# Nanobody variants against a MafI family immunity protein

The target is a MafI family immunity protein: MINQRIYDFGRKFSGRLENSVIDGALNYIDYGESALAFEILCDHLLEHDVVLDSKEYDEIMELISHLGLDPERPPFIHLADLRI

Starting nanobody, numbered sequentially along its chain: EVQLVESGGGLVKPGGSLRLSCAASGFTLSSSVNFWFRQAPGKEREFVSAILKSGLPAYADSVKGRFTISRDNAKNSLYLQMNSLRAEDTAVYYCVTGVREGGPFIFYWGQGTLVTVSS

Co-folded model of the target and the binder:
């Protein structure tokens, strides 16, 4: 279920990120590296200046929690900068 | 000073077309993320379309296939071509630009232009 949530979330950025960029991150899930996949996806959001709405930001924060990641570390600490 | 001035709104019958324009000054649109948002009476502002720094467009599902966003970098202007208009497209349309230099986005909003779709 968490892996599917990460896939579904990453696919929402189709059109805002190149599909190859999204695929490059999400492919790590297939190797059992779901936390890495999510971290790379977040790095891409920052690198490409992707604007986040409140629902997108909330989903990111929920996924960080479910994956046991630290929201106070890069890249996650910087994601608030992308909010509209 | 960054300014965004929308124009091209008006009254149109269902099935009609309008083209909205947004003239930007004090900033270069191609160095930012550019949007159209809209707000219908009694509703929250909602995303309509965006054009990224790269020039890639994005659309809300409700307008996909009917609306086309474009940017003319020489004129520093953003456009929204709206075809096959429906009553639910009635709203004030806002030109929005987001600027970021390694920190938080700063968003600039135009005053809006009213689009009314009515028979």
């Amino acid at each position: 279920m968490i892996n599917q949530r990460i896939y579904d979330f990453g696919r929402k950025f189709s059109g805002r990120l190149e599909n190859s960029v999204i695929d490059g991150a999400l492919n790590y899930i297939d190797y059992g590296e779901s936390a890495l996949a999510f971290e790379i996806l977040c790095d891409h959001l920052l690198e490409h200046d992707v604007v986040l709405d409140s629902k997108e930001y909330d989903e990111i924060m929920e996924l960080i929690s479910h994956l046991g990641l630290d929201p106070e570390r890069p890249p996650f600490i910087h994601l608030a900068d992308l909010r509209i | 000073e960054v300014q965004l001035v929308e124009s091209g709104g008006g009254l149109v019958k269902p099935g009609g077309s309008l083209r909205l324009s947004c003239a930007a000054s004090g900033f270069t649109l191609s160095s930012s993320v550019n949007f159209w948002f809209r707000q219908a009476p009694g509703k929250e502002r909602e995303f309509v379309s965006a054009i990224l720094k790269s020039g890639l467009p994005a659309y809300a599902d409700s307008v996909k296939g009917r609306f086309t966003i474009s940017r003319d970098n020489a004129k520093n202007s953003l456009y929204l071509q709206m075809n096959s208009l429906r009553a639910e497209d009635t709203a004030v349309y806002y030109c929005v630009t987001g600027v970021r230099e390694g920190g938080p986005f700063i968003f600039y909003w135009g005053q809006g232009t009213l689009v009314t779709v009515s028979s």

All structures here are computer models, and the effects on binding are predicted from them rather than measured.

## The CDR2 and CDR3 contacts

Step 1 makes the changes K53Y+R100G in the starting design, and predicted affinity falls sharply. The binder's Lys53, in CDR2, and Arg100, in CDR3, both form salt bridges with target Asp49, and Arg100 also rests against target Leu82. The variant cannot be placed reliably on the target. Neither tyrosine nor glycine carries a positive charge, so leaving Asp49 without its partners is a likely cause, although the two changes cannot be weighed separately.

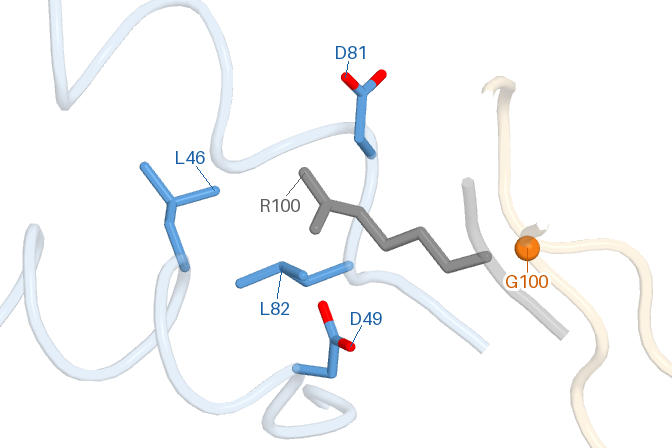
R100G is overlaid on the earlier design's pose, with the old side chain in gray, the new residue in orange and target Leu46, Asp49, Asp81 and Leu82 in blue. In every panel, a dashed line is a polar contact in that particular model; the description keeps to bonds found in a majority of the models.

Step 2 tries L56F+F105L, which is predicted to bind much more weakly than the starting design. Binder Leu56, in CDR2, only grazes target Gly15 and Glu18. Phe105, in CDR3, is more deeply engaged: it lies against target Asp49, Val51 and Leu82, and its backbone forms a hydrogen bond with that of target Asp81. No dependable model of the new complex emerges. Leucine is hydrophobic but may be a poor substitute for a broad, flat ring, and the added bulk at position 56 could also contribute.

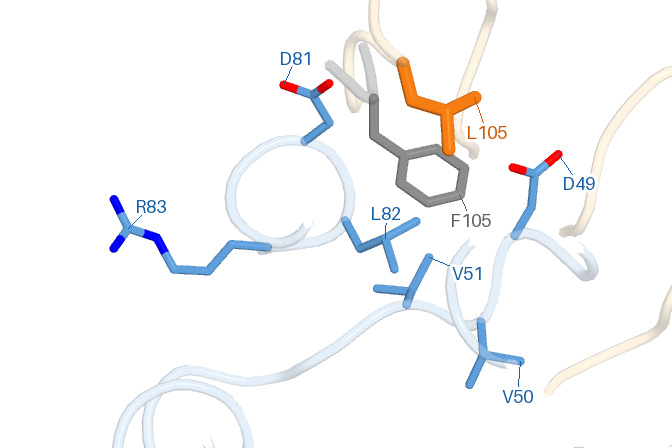
F105L is shown with target Asp49, Val50, Val51, Asp81, Leu82 and Arg83.

With R100W+F107I in step 3, predicted affinity drops far below that of the start. Phe107, another CDR3 residue, packs against target Val51, Arg83 and Ile84, and the shorter, branched isoleucine probably cannot span the same surface. Tryptophan at binder position 100 offers bulk but no charge to pair with target Asp49. Either loss could explain why the variant has no well-defined position on the target.

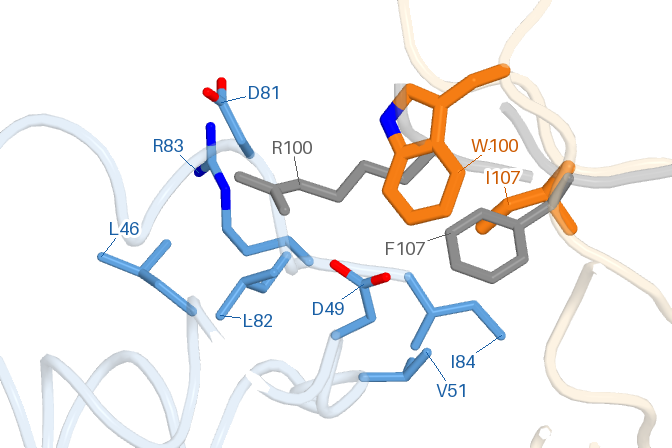
R100W+F107I is overlaid on the earlier design's pose, near target Asp49, Val51, Leu82, Arg83 and Ile84.

Step 4 introduces P57H+F105N, and predicted binding is much weaker. Binder Pro57, in CDR2, makes only glancing contact with target Gly15, so suspicion falls mainly on the loss of Phe105. A small, polar asparagine seems ill suited to covering target Val51 and Leu82, but the modelled complex is too uncertain to confirm this. The starting sequence remains the best design so far.

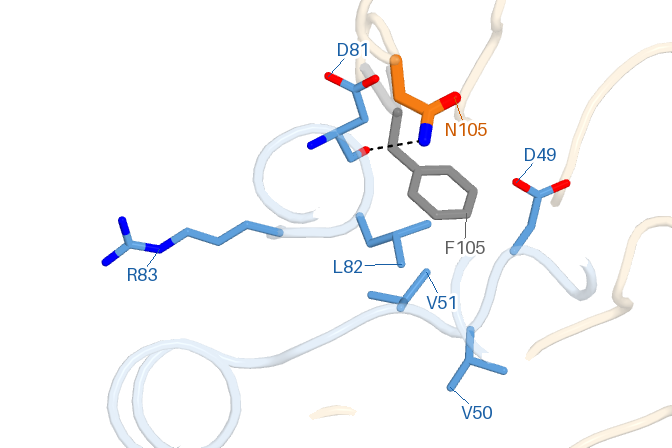
F105N appears among target Asp49, Val50, Val51, Asp81, Leu82 and Arg83.

## Around target Gly15, Arg16 and Val51

In step 5 the single change is A58N, and predicted affinity rises. Binder Ala58, in CDR2, lightly touches target Arg16, whereas asparagine brushes both Gly15 and Arg16. A longer side chain ending in an amide plausibly suits this target loop, where backbone groups can offer polar partners, though such light contacts explain the gain only in part. A58N is carried forward.

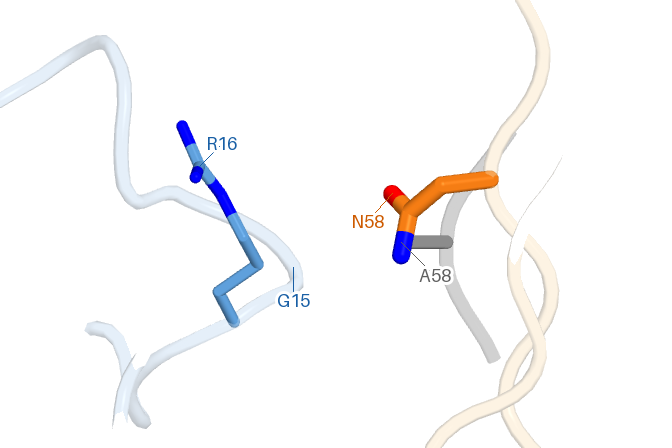
A58N is shown beside target Gly15 and Arg16.

Step 6 adds V33Q+G98A to that design and leaves predicted affinity about where it was. Neither Val33, in CDR1, nor Gly98, in CDR3, has a steady contact beforehand. Afterwards Gln33 forms a hydrogen bond to the backbone of target Asp49, Ala98 just reaches target Val51, and binder Phe105 gains packing against target Val50. The cost of taking a flexible, polar glutamine out of water may offset these additions. Extra contacts do not guarantee a better prediction, and the pair is not kept.

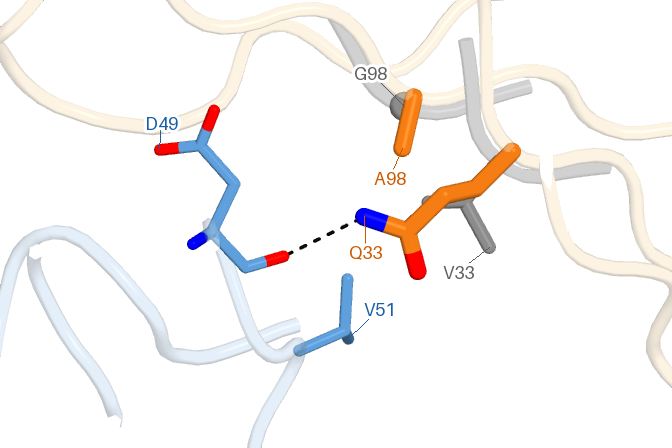
V33Q+G98A is shown with target Asp49 and Val51.

Step 7 combines F35M+P57T, and the variant is predicted to bind more tightly than the best design so far. In CDR1, Phe35 packs against target Val51, while its replacement, methionine, only skims target Ile84. In CDR2, Pro57 has no steady contact at this stage, and threonine lightly touches target Gly15.

The firmer new contacts appear elsewhere: binder Val33 now packs against target Val51, and binder Leu56 against target Leu17 and Glu18. Replacing a rigid aromatic ring and a proline with more flexible residues may let their neighbours settle onto the target. Neither change can be credited alone, and both are kept alongside A58N.

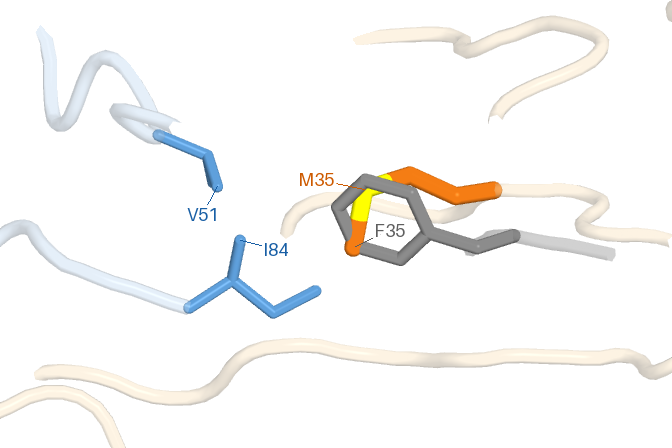
F35M appears with target Val51 and Ile84.

## The Asp49 region and the Gly15 loop of the target

Step 8 makes R100S alone, and predicted affinity falls steeply. In the best design so far, binder Arg100 forms a salt bridge with target Asp49, donates a hydrogen bond to the backbone of target Leu46 and packs against target Leu82. Serine is short and neutral, and with it no convincing bound arrangement is found. Because Lys53 is still present, this step shows that the lysine cannot cover for the arginine. The need appears to be for reach and positive charge together, which also fits the glycine and tryptophan variants.

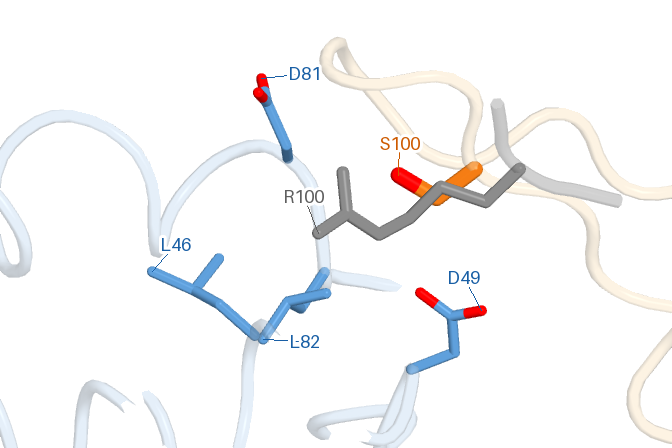
R100S is superimposed on the earlier design's pose, with target Leu46, Asp49, Asp81 and Leu82.

The L52D+F105P variant of step 9 is predicted to bind far more weakly. Binder Leu52, in CDR2, lies against target Arg16 before the change, and the variant's own contacts cannot be assigned with confidence. Proline at binder position 105 removes the aromatic ring, restricts the backbone and lacks an amide hydrogen, so it could disrupt both the packing and the backbone hydrogen bond with target Asp81. The part played by Asp52 is unresolved.

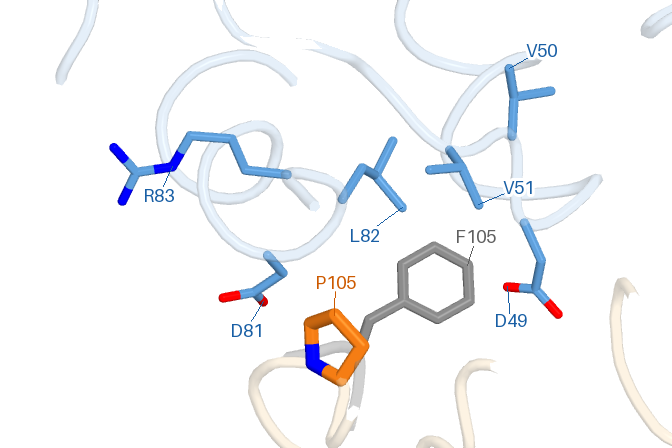
F105P is superimposed on the earlier design's pose, among target Asp49, Val50, Val51, Asp81, Leu82 and Arg83.

Step 10 tests N58L, which brings a large fall in predicted affinity. By now binder Asn58 packs against both Gly15 and Arg16 of the target, and leucine retains only the Arg16 contact. Binder Leu56 also loses its packing against target Leu17 and Glu18, although Met35 gains some against target Ile84. Since leucine and asparagine are similar in shape, the polar amide probably helps seat CDR2 against this loop. That reading agrees with asparagine's advantage over alanine, and Asn58 stays.

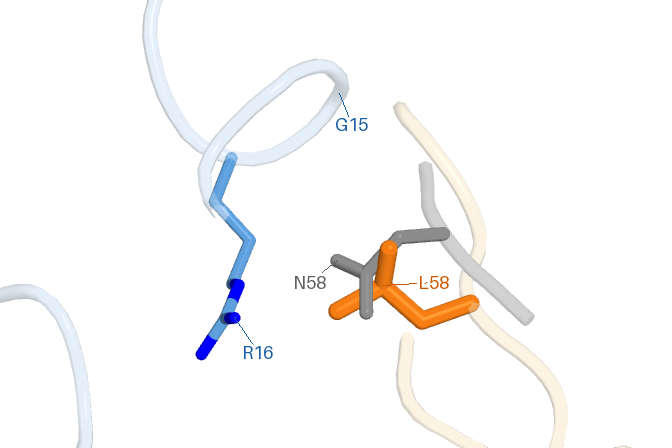
N58L is shown next to target Gly15 and Arg16.

## The aromatic pair in CDR3

In step 11, F105M+F107L lowers predicted affinity greatly. The two binder phenylalanines share target Val51, and between them they cover target Leu82, Arg83 and Ile84. Methionine and leucine preserve the hydrophobic character, yet the variant's placement on the target becomes uncertain. This suggests that the patch needs the size and flat shape of at least one of the rings.

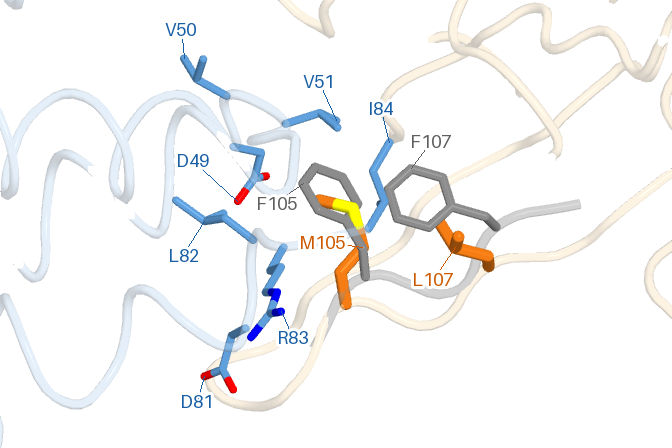
F105M+F107L is shown with target Asp49 to Val51 and Asp81 to Ile84.

Step 12 makes only F107V, and the nanobody is predicted to bind much more weakly. No trustworthy complex is obtained even with binder Phe105 and Arg100 intact, so position 107 matters in its own right. Valine is probably too short to reach across target Val51, Arg83 and Ile84 as phenylalanine does.

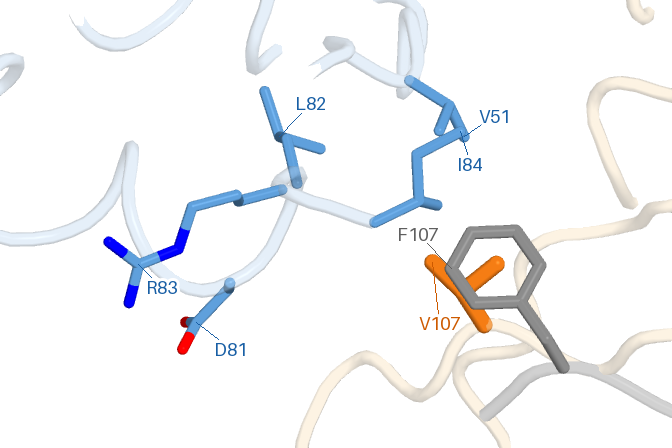
F107V appears with target Val51, Asp81, Leu82, Arg83 and Ile84.

For F105M+F107I in step 13, predicted affinity again falls a long way. The variant differs from that of step 11 only in the branching of residue 107, and it likewise lacks a clear binding mode. Leucine, isoleucine and valine may all cover too little of the target around Val51 and Ile84, although only valine has been tested alone. The design from step 7 remains the best so far.

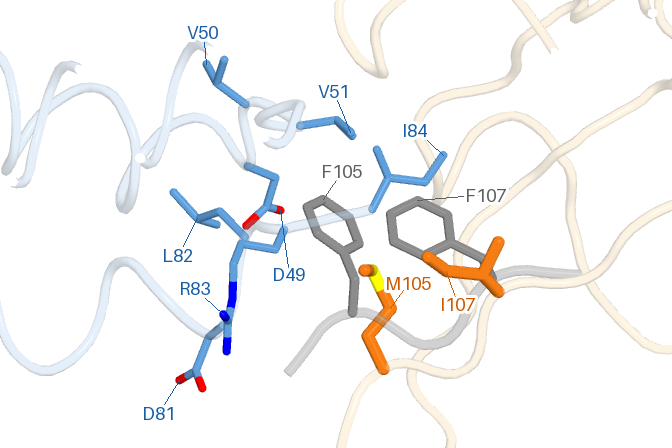
F105M+F107I is overlaid on the earlier design's pose, with target Asp49 to Val51 and Asp81 to Ile84.

## CDR1 and CDR2

Step 14 introduces S32Y, with essentially no change in predicted affinity. Neither serine nor tyrosine at this CDR1 position makes steady contact with the target, which probably explains why the larger ring is tolerated. Elsewhere, binder Asn58 gains a hydrogen bond to the backbone of target Gly15, while binder Val33 and Leu56 lose their packing against target Val51 and Glu18, respectively. These shifts may cancel, and Ser32 is retained.

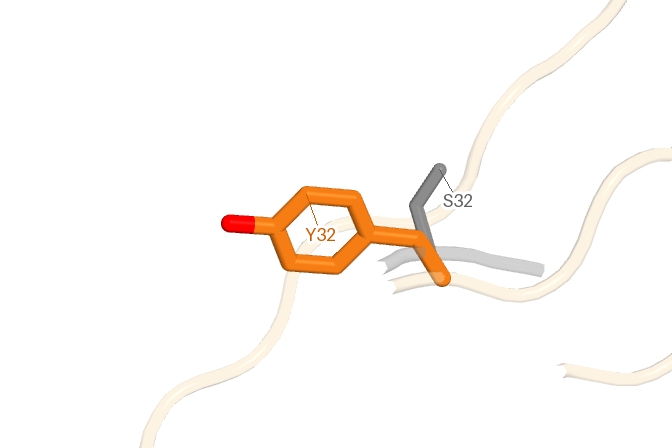
S32Y is shown with no target residue close enough to be drawn.

Step 15 pairs L52S+S54D in CDR2, and predicted affinity rises. Serine gives up the packing of Leu52 against target Arg16 and has no steady contact of its own. Aspartate brushes target His48, where Ser54 had no consistent partner. Meanwhile, binder Met35 gains packing against target Ile84, Arg100 against target Asp49, and Phe105 against target Val50. A smaller residue at position 52 may let the surfaces fit more closely, or the carboxylate may interact favorably with the histidine. The step cannot distinguish these explanations, and both changes are carried forward.

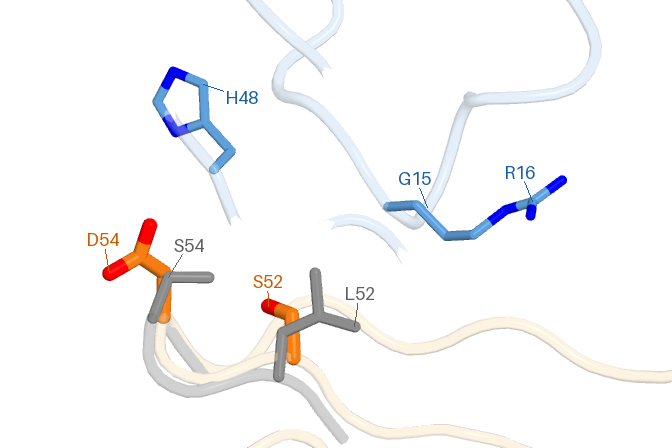
L52S+S54D is shown with target Gly15, Arg16 and His48.

With T57K in step 16, predicted affinity holds roughly level. Lysine, like threonine, makes only marginal contact with target Gly15, and its charge finds no evident partner. The binder keeps Thr57.

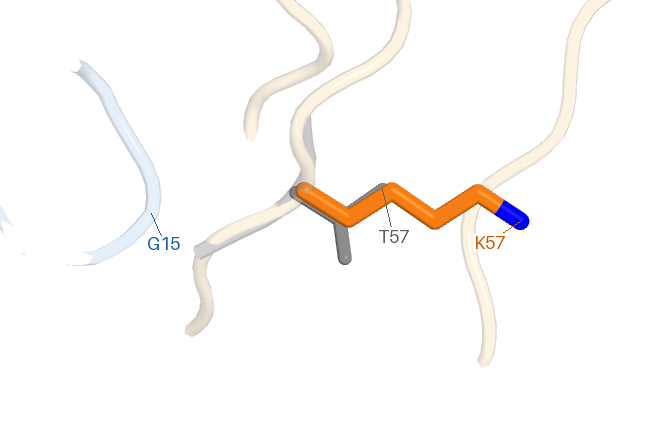
T57K appears beside target Gly15.

## The whole interface

The best design overall is that of step 15, which carries F35M+L52S+S54D+P57T+A58N. Its interface is modelled with confidence, and it is predicted to bind far more tightly than the start.

Its sequence is: EVQLVESGGGLVKPGGSLRLSCAASGFTLSSSVNMWFRQAPGKEREFVSAISKDGLTNYADSVKGRFTISRDNAKNSLYLQMNSLRAEDTAVYYCVTGVREGGPFIFYWGQGTLVTVSS

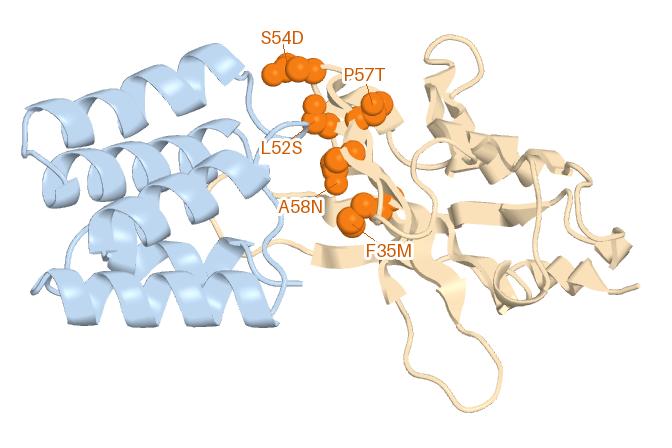
The whole final complex is shown with the target in pale blue, the binder in pale orange and the side chains that differ from the start as orange spheres.

## What this target wants from a binder

The predictions favor a CDR3 that combines aromatic packing with a long, positively charged side chain. Binder Phe105 and Phe107 cover the surface formed by target Asp49 to Val51 and Asp81 to Ile84. Arg100 pairs with target Asp49, as does Lys53 from CDR2, and also reaches the backbone of target Leu46. Single changes support the importance of Arg100 and Phe107, while the case for Phe105 and Lys53 rests on contacts and paired changes. Around this core, binder Val33 meets target Val51, Met35 and framework Phe37 meet target Ile84, and Pro104 meets target Asp81.

At the target loop from Gly15 to Glu18, the predictions favor a polar amide at binder position 58. In the final model, Asn58 forms a hydrogen bond to the backbone of target Gly15, with binder Leu56 lying along the loop. Met35 with Thr57, and Ser52 with Asp54, are favored as pairs, apparently because they improve the fit of other residues. Positions 32 and 57 accept tyrosine and lysine, respectively, without predicted benefit.

The changes to avoid, according to these predictions, are a neutral residue in place of Arg100, nonaromatic replacements for Phe105 or Phe107, and a hydrophobic leucine in place of Asn58.